Q: A phenylalanine, one of a neighbouring pair on a strand, marks a site on a bacterial DUF302 domain-containing protein. That protein is the target of an 86-residue minibinder.

Target sequence: MIQDESTLVHREYVSDRPFEAVVEDFEAVVGTLEDPSLQEALTASGDEAGFEARIRAAEGPSGFMKFFVADHGAWLARVGQKARARMYVIGNPLIARTMLRHDVAMGLHVPVRVLIHEHRDGKCHLGYDVPSSLMARLGNEELLVAARKLDDKLAMLAEQVTGDSARG

Starting binder: GDDDEEEDEEELEEFEEMRDELERFRQRVYQLMQADDSKDSPSARELKQILVSFMLAFADEMLDFLDFIIAELRRRMERRRRRRRQ

Predicted starting complex, target first:
């Protein structure tokens, strides 16, 4: 058994917009698995340029596709909690490859998870753990250069849909 | 009451529809994985595998959960029907 310790960076974006509006805008800028370009990416001509073109057509303005949604609010209602929360699993195979080529162990941390929820402070929060901070334990500088580009894409998405800034 | 039974039926239909949609999606992805990729470039094959792994993330676990919830809702509805007949 090997145990590593590292600093986790968590970002929480706080919005004055209601939960439904943040969710609606988030879902409007991420691609979905129903997009026919995704099926074409798997079945069309087998070169990288053709695959990339189809992914670019499907990824939405954010550069992310939504692969899974967990509605935690529905589960919490069974134990008497009334909080709306959605956990999204988002990613892009083009982004993932830029990191996987350096160390497959980063695969634990993609696709990325984003939580949108009603916080007890009365505001909608969008949160995620910063990918480069999760991957820092792997000790690979080339991986971290690529992971910081993923960090920036997540920050842009979060800032756009919440109206908040992690750097402000 | 009547409202409880109607709510259970609506909830059951929603979960059954979700379960069926997810299973159909999973089957389509498996069919695509069976396609002959011998003419794909190595980098296209790699990218397709990454995409498929993301598409199938949590699919099996979510289907198991949906099956569990559906079964629990059906058992709850049957118990309510029995009590009303008594």
């Amino acid at each position: 058994m090997i145990q590593d310790e590292s600093t986790l960076v968590h970002r929480e974006y706080v919005s004055d917009r209601p939960f439904e509006a943040v969710v609606e805008d988030f879902e409007a800028v991420v691609g979905t698995l129903e997009d026919p370009s995704l099926q074409e990416a798997l079945t069309a001509s087998g070169d990288e340029a053709g695959f990339e073109a189809r992914i670019r057509a499907a990824e939405g303005p954010s550069g992310f596709m939504k692969f899974f949604v967990a509605d935690h609010g529905a589960w919490l209602a069974r134990v008497g909690q009334k909080a709306r929360a959605r956990m999204y699993v988002i990613g892009n195979p083009l982004i993932a490859r830029t990191m996987l080529r350096h160390d497959v162990a980063m695969g634990l941390h993609v696709p990325v998870r984003v939580l949108i929820h009603e916080h007890r402070d009365g505001k909608c929060h969008l949160g995620y753990d910063v990918p480069s901070s999760l991957m820092a334990r792997l000790g690979n500088e080339e991986l971290l250069v690529a992971a910081r580009k993923l960090d920036d894409k997540l920050a842009m998405l979060a800032e756009q849909v919440t109206g908040d800034s992690a750097r402000g | 009451g009547d409202d409880d039974e109607e709510e259970d039926e609506e909830e059951l239909e929603e979960f059954e529809e979700m379960r069926d949609e997810l299973e159909r999606f999973r089957q389509r992805v498996y069919q695509l994985m069976q396609a002959d990729d011998s003419k794909d470039s190595p980098s296209a094959r790699e990218l397709k595998q990454i995409l498929v792994s993301f598409m199938l993330a949590f699919a099996d676990e979510m289907l198991d959960f949906l099956d569990f919830i559906i079964a629990e809702l059906r058992r709850r509805m049957e118990r309510r029907r029995r009590r009303r007949r008594q």

How do they meet?

A: The binder's second helix lies across that phenylalanine, the target's Phe67, and nearby Leu42, Phe51 and Pro93, while its first helix touches the edges. All structures and binding effects here are computed, not measured, and may be mistaken. Each candidate is compared with the parent sequence, the best design so far.

Q: Take L32R with L47Q. The binder's Leu32, in the first helix, touches the target's Leu42 and Thr43. Its Leu47, in the second, rests against target Glu48, Phe51, Leu94 and Arg97. What happens?

A: Predicted affinity decreases sharply, and no reliable pose emerges. Both substitutions put polar groups against largely greasy surfaces, which probably costs hydrophobic packing.

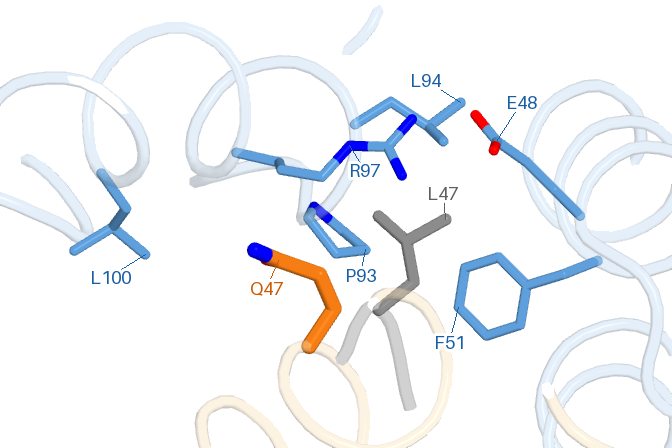
L47Q is laid onto the parent's pose near target Phe51, Leu94 and Arg97, with the old side chain gray, the new one orange and target residues blue. Dashes in these pictures mark polar contacts in a single prediction; only those that persist from model to model count as bonds in the text.

Q: What about F54A with F65Y? In the second helix, binder Phe54 contacts target Phe67, Gly91, Ala96, Val110 and Pro111, and binder Phe65 contacts target Trp75.

A: The pair is predicted to weaken binding. The binder's placement becomes uncertain. Alanine would leave the ring's hydrophobic pocket mostly empty, a likelier cause than tyrosine's added hydroxyl.

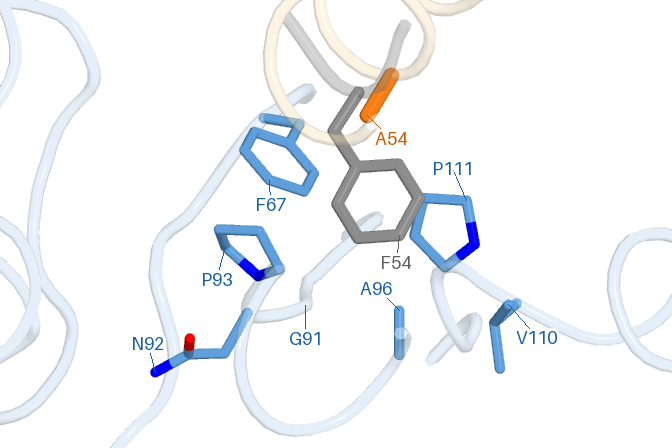
F54A is shown with target Phe67, Ala96, Val110 and Pro111.

Q: And F25Y, L51M and F54Y? Besides Phe54 in its pocket, these replace first-helix Phe25, which meets target Leu33, and second-helix Leu51, which meets target Leu42, Phe51, Phe67 and Pro93.

A: Predicted affinity decreases, with no dependable pose to inspect. Hydroxyls may be awkward to bury here, and flexible methionine may fit less snugly than leucine.

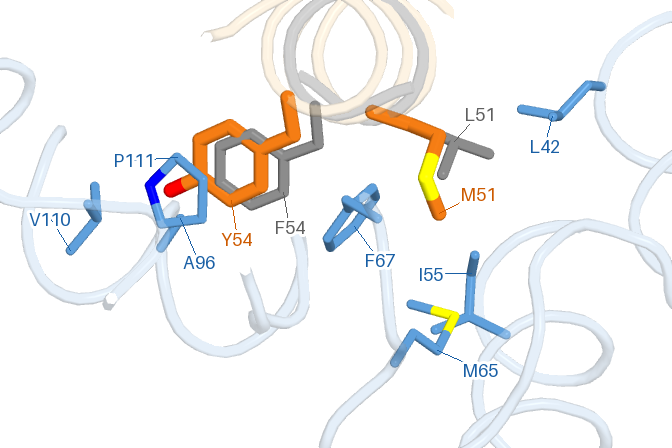
L51M and F54Y appear among target Leu42, Phe67, Val110 and Pro111.

Q: How does E11D with L47Y fare? The binder's Glu11, in the first helix, forms a salt bridge with target Arg78, and Leu47 lies by target Phe51 and Leu94.

A: This candidate is predicted to weaken binding, and its docking is unresolved. Aspartate keeps the charge but has less reach, while tyrosine may not suit the leucine's space.

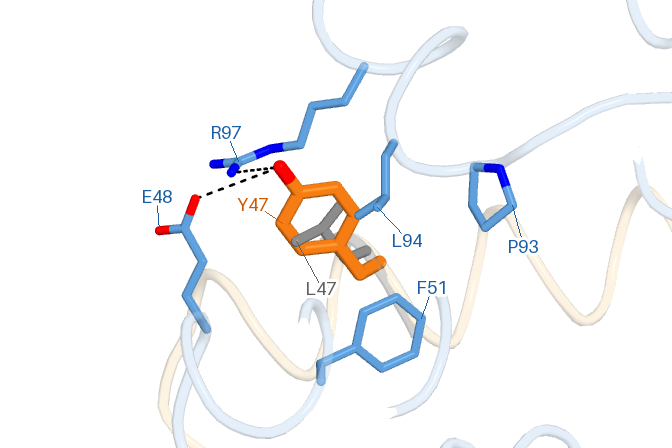
L47Y is drawn beside target Glu48, Phe51, Leu94 and Arg97.

Q: Consider L32F, E46Q and F58M. Leu32 touches target Leu42 and Thr43. In the second helix, Glu46 leans on target Arg97, and Phe58 on target Phe68 and Val89.

A: Predicted affinity is essentially unchanged. The new Phe32 adds target Gln39, Gln46 only grazes Arg97, and Met58 keeps Phe68 but loses Val89. These positions may be forgiving, or gains may offset losses.

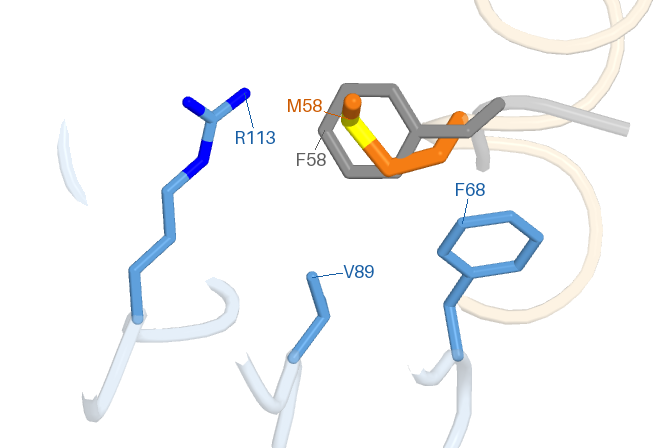
F58M is shown with target Phe68, Val89 and Arg113.

Q: What of E11R, D40A and L51V? Glu11 pairs with target Arg78, the binder's loop residue Asp40 brushes target Gly46, and Leu51 sits among target Leu42, Phe51 and Phe67.

A: Together they are predicted to weaken binding. No trustworthy pose results. Arginine would face a like charge, and valine may be too short to fill the hydrophobic hollow.

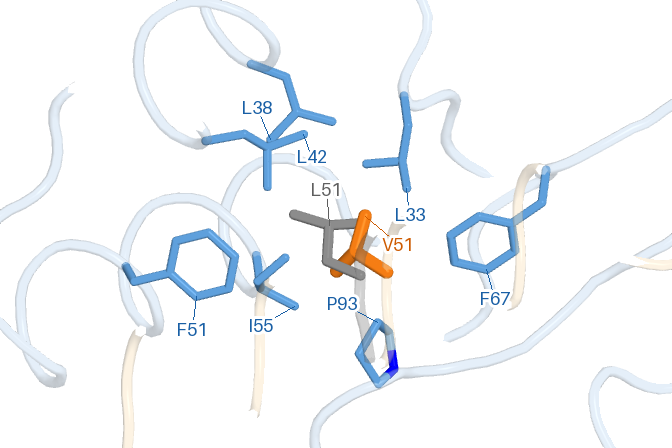
L51V appears amid target Leu42, Phe51, Phe67 and Pro93.

Q: Then R28F, K48R and L51I? First-helix Arg28 skims target Gln39. Second-helix Lys48 touches target Leu42 and Phe51 and hydrogen-bonds to the Leu42 backbone. Leu51 spans target Leu42, Phe51, Phe67 and Pro93.

A: Predicted affinity decreases. Phe28 settles against Gln39 and Leu42, and Arg48 keeps the hydrogen bond but loses its Leu42 packing. Ile51 gains target Ile55 while losing Leu42 and Phe67, which suggests that side-chain shape matters as well as greasiness.

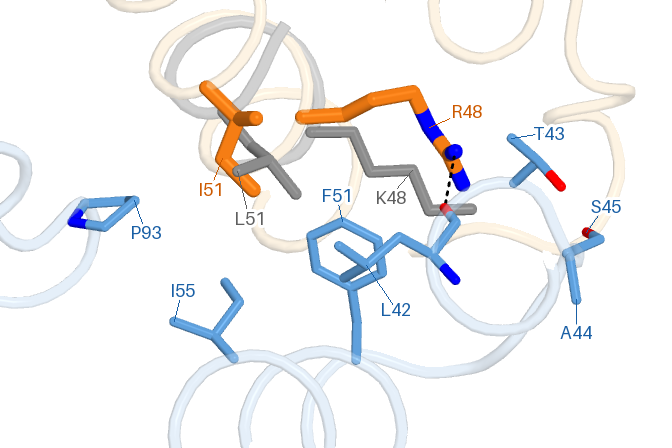
L51I and K48R are drawn with target Leu42, Phe51, Ile55 and Pro93.

Q: What do L32M, E46L and L51A do? Leu32 meets target Leu42 and Thr43, Glu46 meets target Arg97, and Leu51 occupies the hollow by target Phe67.

A: They are predicted to weaken binding greatly, leaving no credible pose. Alanine probably opens a central cavity, and removing an acid beside Arg97 may add to the cost.

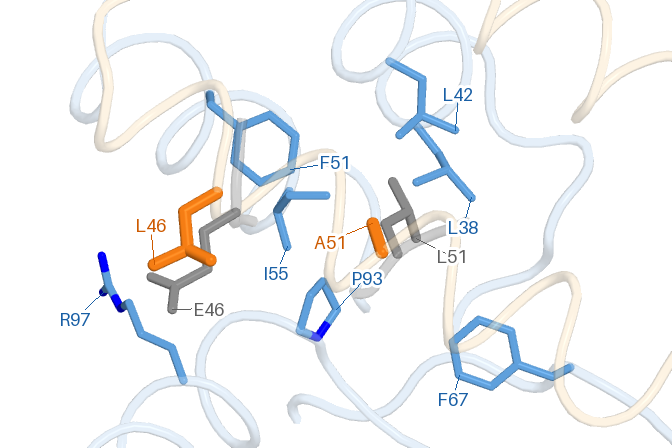
L51A and E46L are shown with target Leu42, Phe51, Phe67 and Arg97.

Q: How about R28T with L47F? Arg28 hardly reaches target Gln39, while Leu47 nestles against target Phe51, Leu94 and Arg97.

A: Predicted affinity decreases, and the binder's position is in doubt. Since Arg28 makes so little contact, the rigid ring replacing Leu47 is the likelier cause.

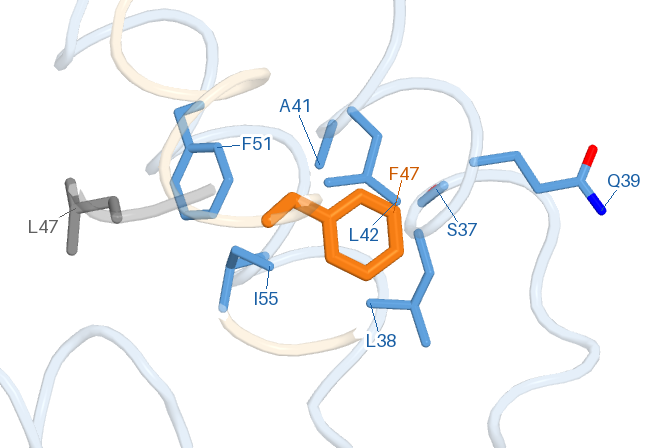
L47F is laid onto the parent's pose, with target Leu38, Leu42, Phe51 and Ile55 drawn.

Q: And F54H with F65L? Phe54 fills the pocket by target Phe67 and Val110, and Phe65 rests on target Trp75.

A: These substitutions are predicted to weaken binding. His54 keeps Phe67 and Pro111 but loses target Gly91, Ala96 and Val110, and Leu65 makes no lasting contact. A smaller, more polar ring seems a poor match for the pocket, though losing Trp75 could matter too.

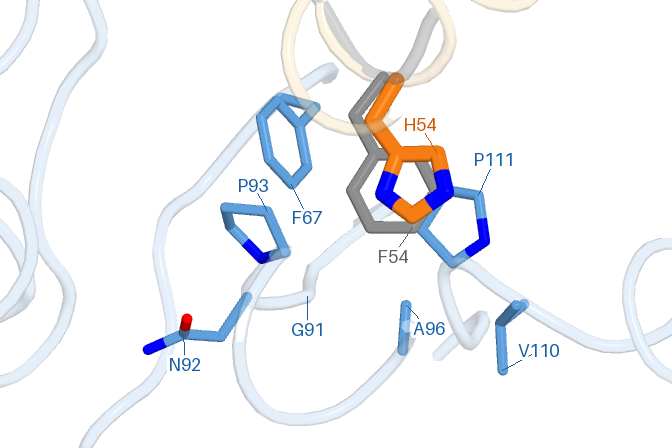
F54H appears with target Phe67, Ala96, Val110 and Pro111.

Q: What about S43V, L47Y and I69R, all in the second helix? Ser43 hydrogen-bonds to target Glu48, Leu47 lies against target Phe51 and Leu94, and Ile69 has no regular partner.

A: Predicted affinity decreases steeply, with no convincing pose. Valine has no hydroxyl to offer Glu48, which may compound a poor fit by tyrosine.

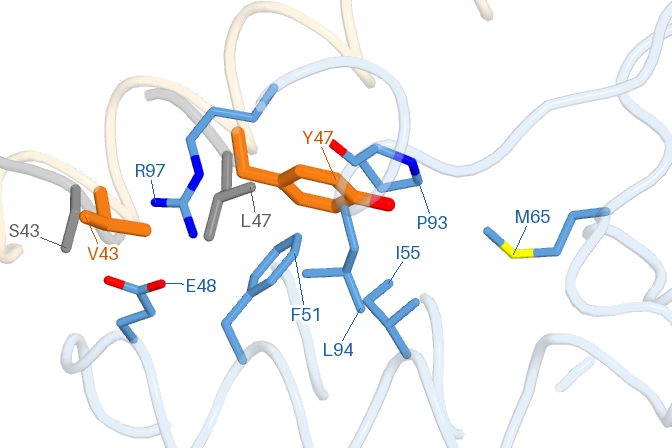
L47Y and S43V are laid onto the parent's pose near target Glu48, Phe51, Leu94 and Arg97.

Q: Take D37T, L47A and F54A. The binder's Asp37, in the loop, stays clear of the target. Leu47 covers target Phe51 and Leu94, and Phe54 covers target Phe67 and Val110.

A: This candidate is predicted to weaken binding severely, and its placement is unreliable. Cutting two large side chains down to methyl groups probably removes much of the hydrophobic contact.

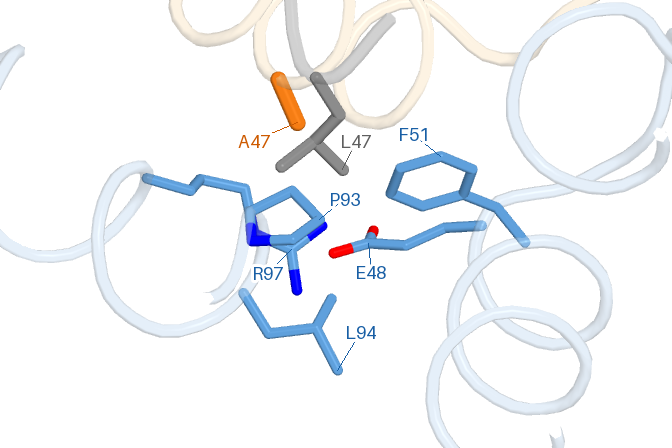
L47A is drawn with target Glu48, Phe51, Leu94 and Arg97.

Q: How do V52L and M62A fare? In the second helix, Val52 touches target Leu42 and Met62 touches target Phe68.

A: Predicted affinity increases, and this becomes the parent sequence. Both new residues keep the same partners. Elsewhere, binder Asp40 and Lys48 gain hydrogen bonds to the backbone of target Gly46 and Ala44, respectively. The binder may seat better, but those bonds also appear with F54H and F65L, so they don't explain the gain alone.

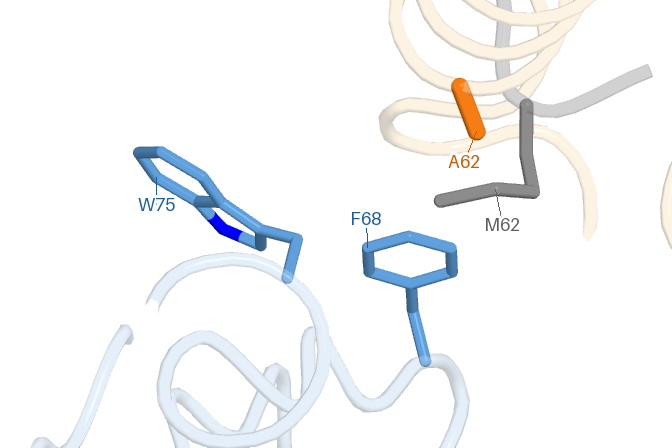
M62A is shown beside target Phe68 and Trp75.

Q: What of S43T with E61L? Ser43 hydrogen-bonds to target Glu48, and Glu61, in the second helix, has no stable contact.

A: A large decrease in affinity is predicted. Thr43 touches Glu48 without the hydrogen bond, and Leu61 reaches target Phe68. Meanwhile binder Leu51 loses target Phe51, and binder Phe54 loses target Val110, so the helix may have shifted at the expense of its central packing.

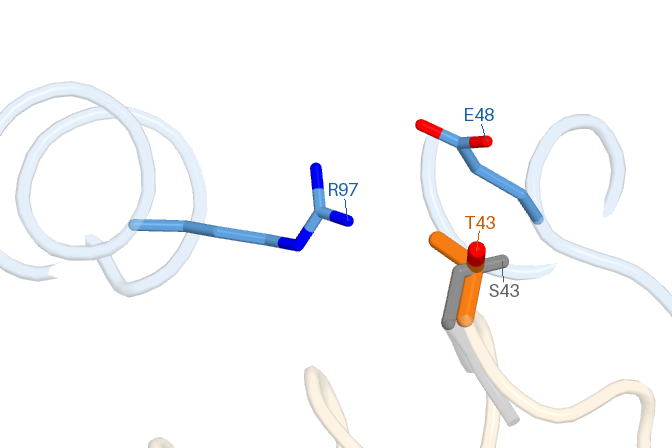
S43T appears with target Glu48 and Arg97.

Q: And D8L, S43T and F58G? First-helix Asp8 is off the interface, Ser43 bonds to target Glu48, and Phe58 now lies against target Phe68, Val89 and Arg113.

A: The set is predicted to strengthen binding, and all three substitutions enter the parent sequence. Leu8 stays off the target, Thr43 touches Glu48 and Arg97, and Gly58 just brushes target Phe67 and Phe68. Binder Glu61 now meets Phe68 and forms a salt bridge with Arg113, perhaps using room the ring vacates. Since S43T is also in the previous candidate, its companions probably account for the difference.

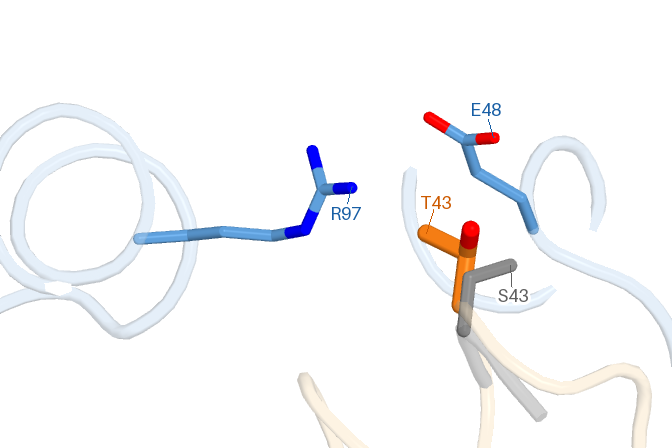
S43T is drawn next to target Glu48 and Arg97.

Q: Consider A44V with A57G, both in the second helix. Ala44 touches target Asp47, and Ala57 touches target Pro111.

A: Predicted affinity increases, so both carry into the parent sequence. Val44 reaches target Glu48 and Phe51 as well as Asp47, and binder Thr43 gains a hydrogen bond to Glu48. Gly57 loses Pro111, and some binder loop contacts disappear. Valine's extra hydrophobic packing is a plausible reason, though its effect isn't isolated.

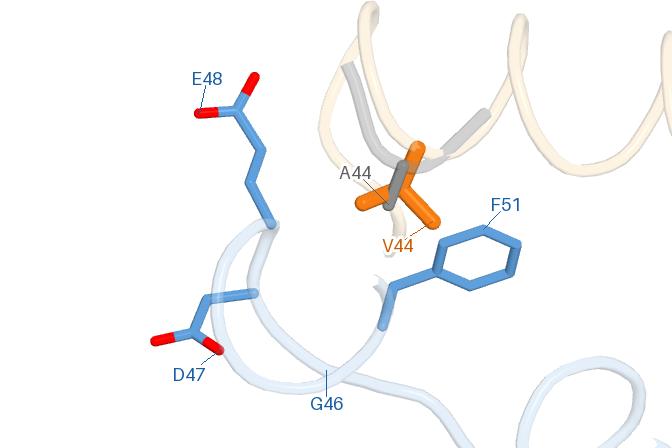
A44V is shown with target Gly46, Asp47, Glu48 and Phe51.

Q: What do R28Q and F65Y do? Arg28 grazes target Gln39, and Phe65 contacts target Ala70 and Trp75.

A: Predicted affinity stays about level, and the parent sequence stands. Gln28 loses touch with the target. Tyr65 trades Trp75 for target Phe68 and a hydrogen bond to the backbone of target Asp71, while binder Thr43 loses its bond to Glu48. Tyrosine seems tolerated, which points to F54A as the problem in their earlier pairing.

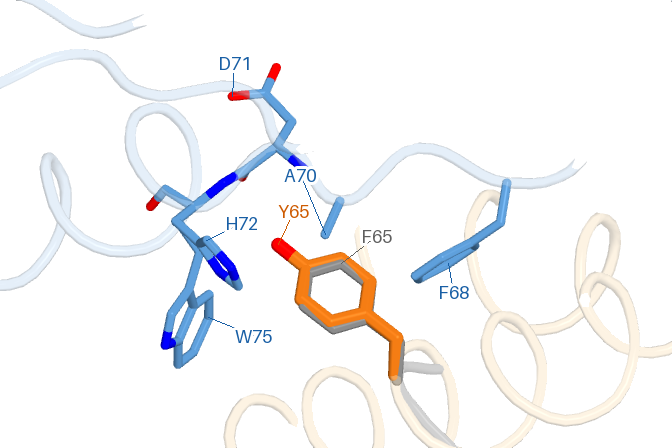
F65Y appears among target Phe68, Ala70, Asp71 and Trp75.

Q: How about F15W with L47F? First-helix Phe15 rests on target Arg78, and Leu47 on target Phe51, Pro93, Leu94 and Arg97.

A: The pair is predicted to weaken binding. Trp15 loses Arg78, while Phe47 keeps all the leucine's partners. The lost contact may be responsible, or the ring may fit less comfortably, though the contacts don't show that.

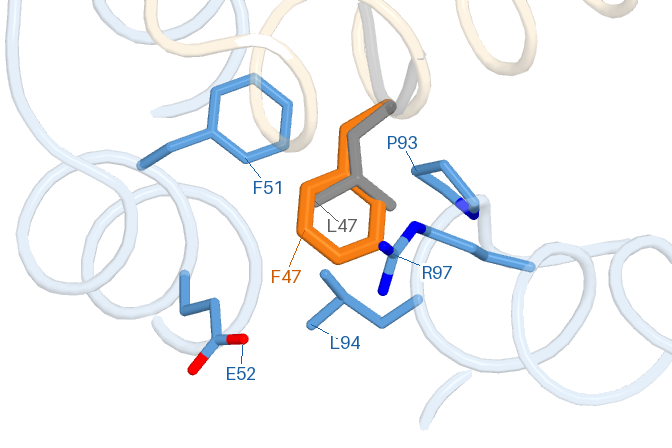
L47F is drawn with target Phe51, Pro93, Leu94 and Arg97.

Q: Which design comes out best overall?

A: The one carrying D8L, S43T, A44V, V52L, A57G, F58G and M62A. Its predicted affinity is far higher than the starting binder's, and its interface is modelled with confidence.

Final binder: GDDDEEELEEELEEFEEMRDELERFRQRVYQLMQADDSKDSPTVRELKQILLSFMLGGADEALDFLDFIIAELRRRMERRRRRRRQ

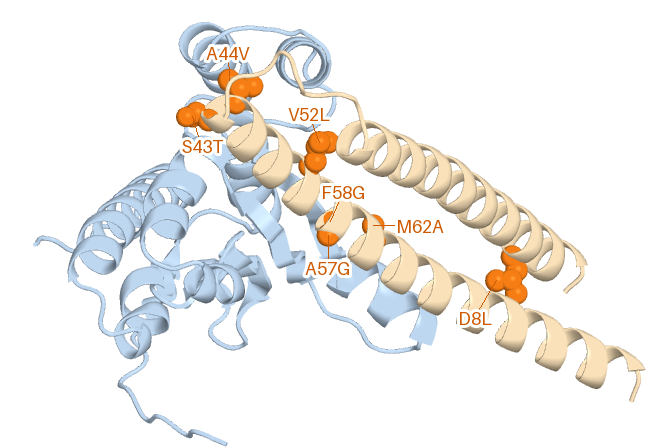
The final complex shows the target in pale blue and the binder in pale orange, with side chains that differ from the start as orange spheres.

Q: What does this target want from a binder?

A: The predictions favor a hydrophobic stripe along the binder's second helix: Leu47 against target Phe51 and Leu94, Leu51 between target Leu42 and Phe67, and Phe54 in the pocket by target Val110 and Pro111. Every candidate altering one of these is predicted to weaken binding, though always alongside other substitutions. Binder Ile50 and Met55 extend the stripe but are untested.

Around it, the predictions favor valine at binder position 44, leucine at 52 and small residues at 57, 58 and 62, each adopted as part of a combination. Position 65 appears to accept phenylalanine or tyrosine. At the rim, they favor a hydroxyl at 43 for target Glu48, and glutamates at 11, 46 and 61 facing target Arg78, Arg97 and Arg113. They argue against shrinking, reshaping or adding polarity to the central side chains, and against giving up Glu61 for extra hydrophobic contact.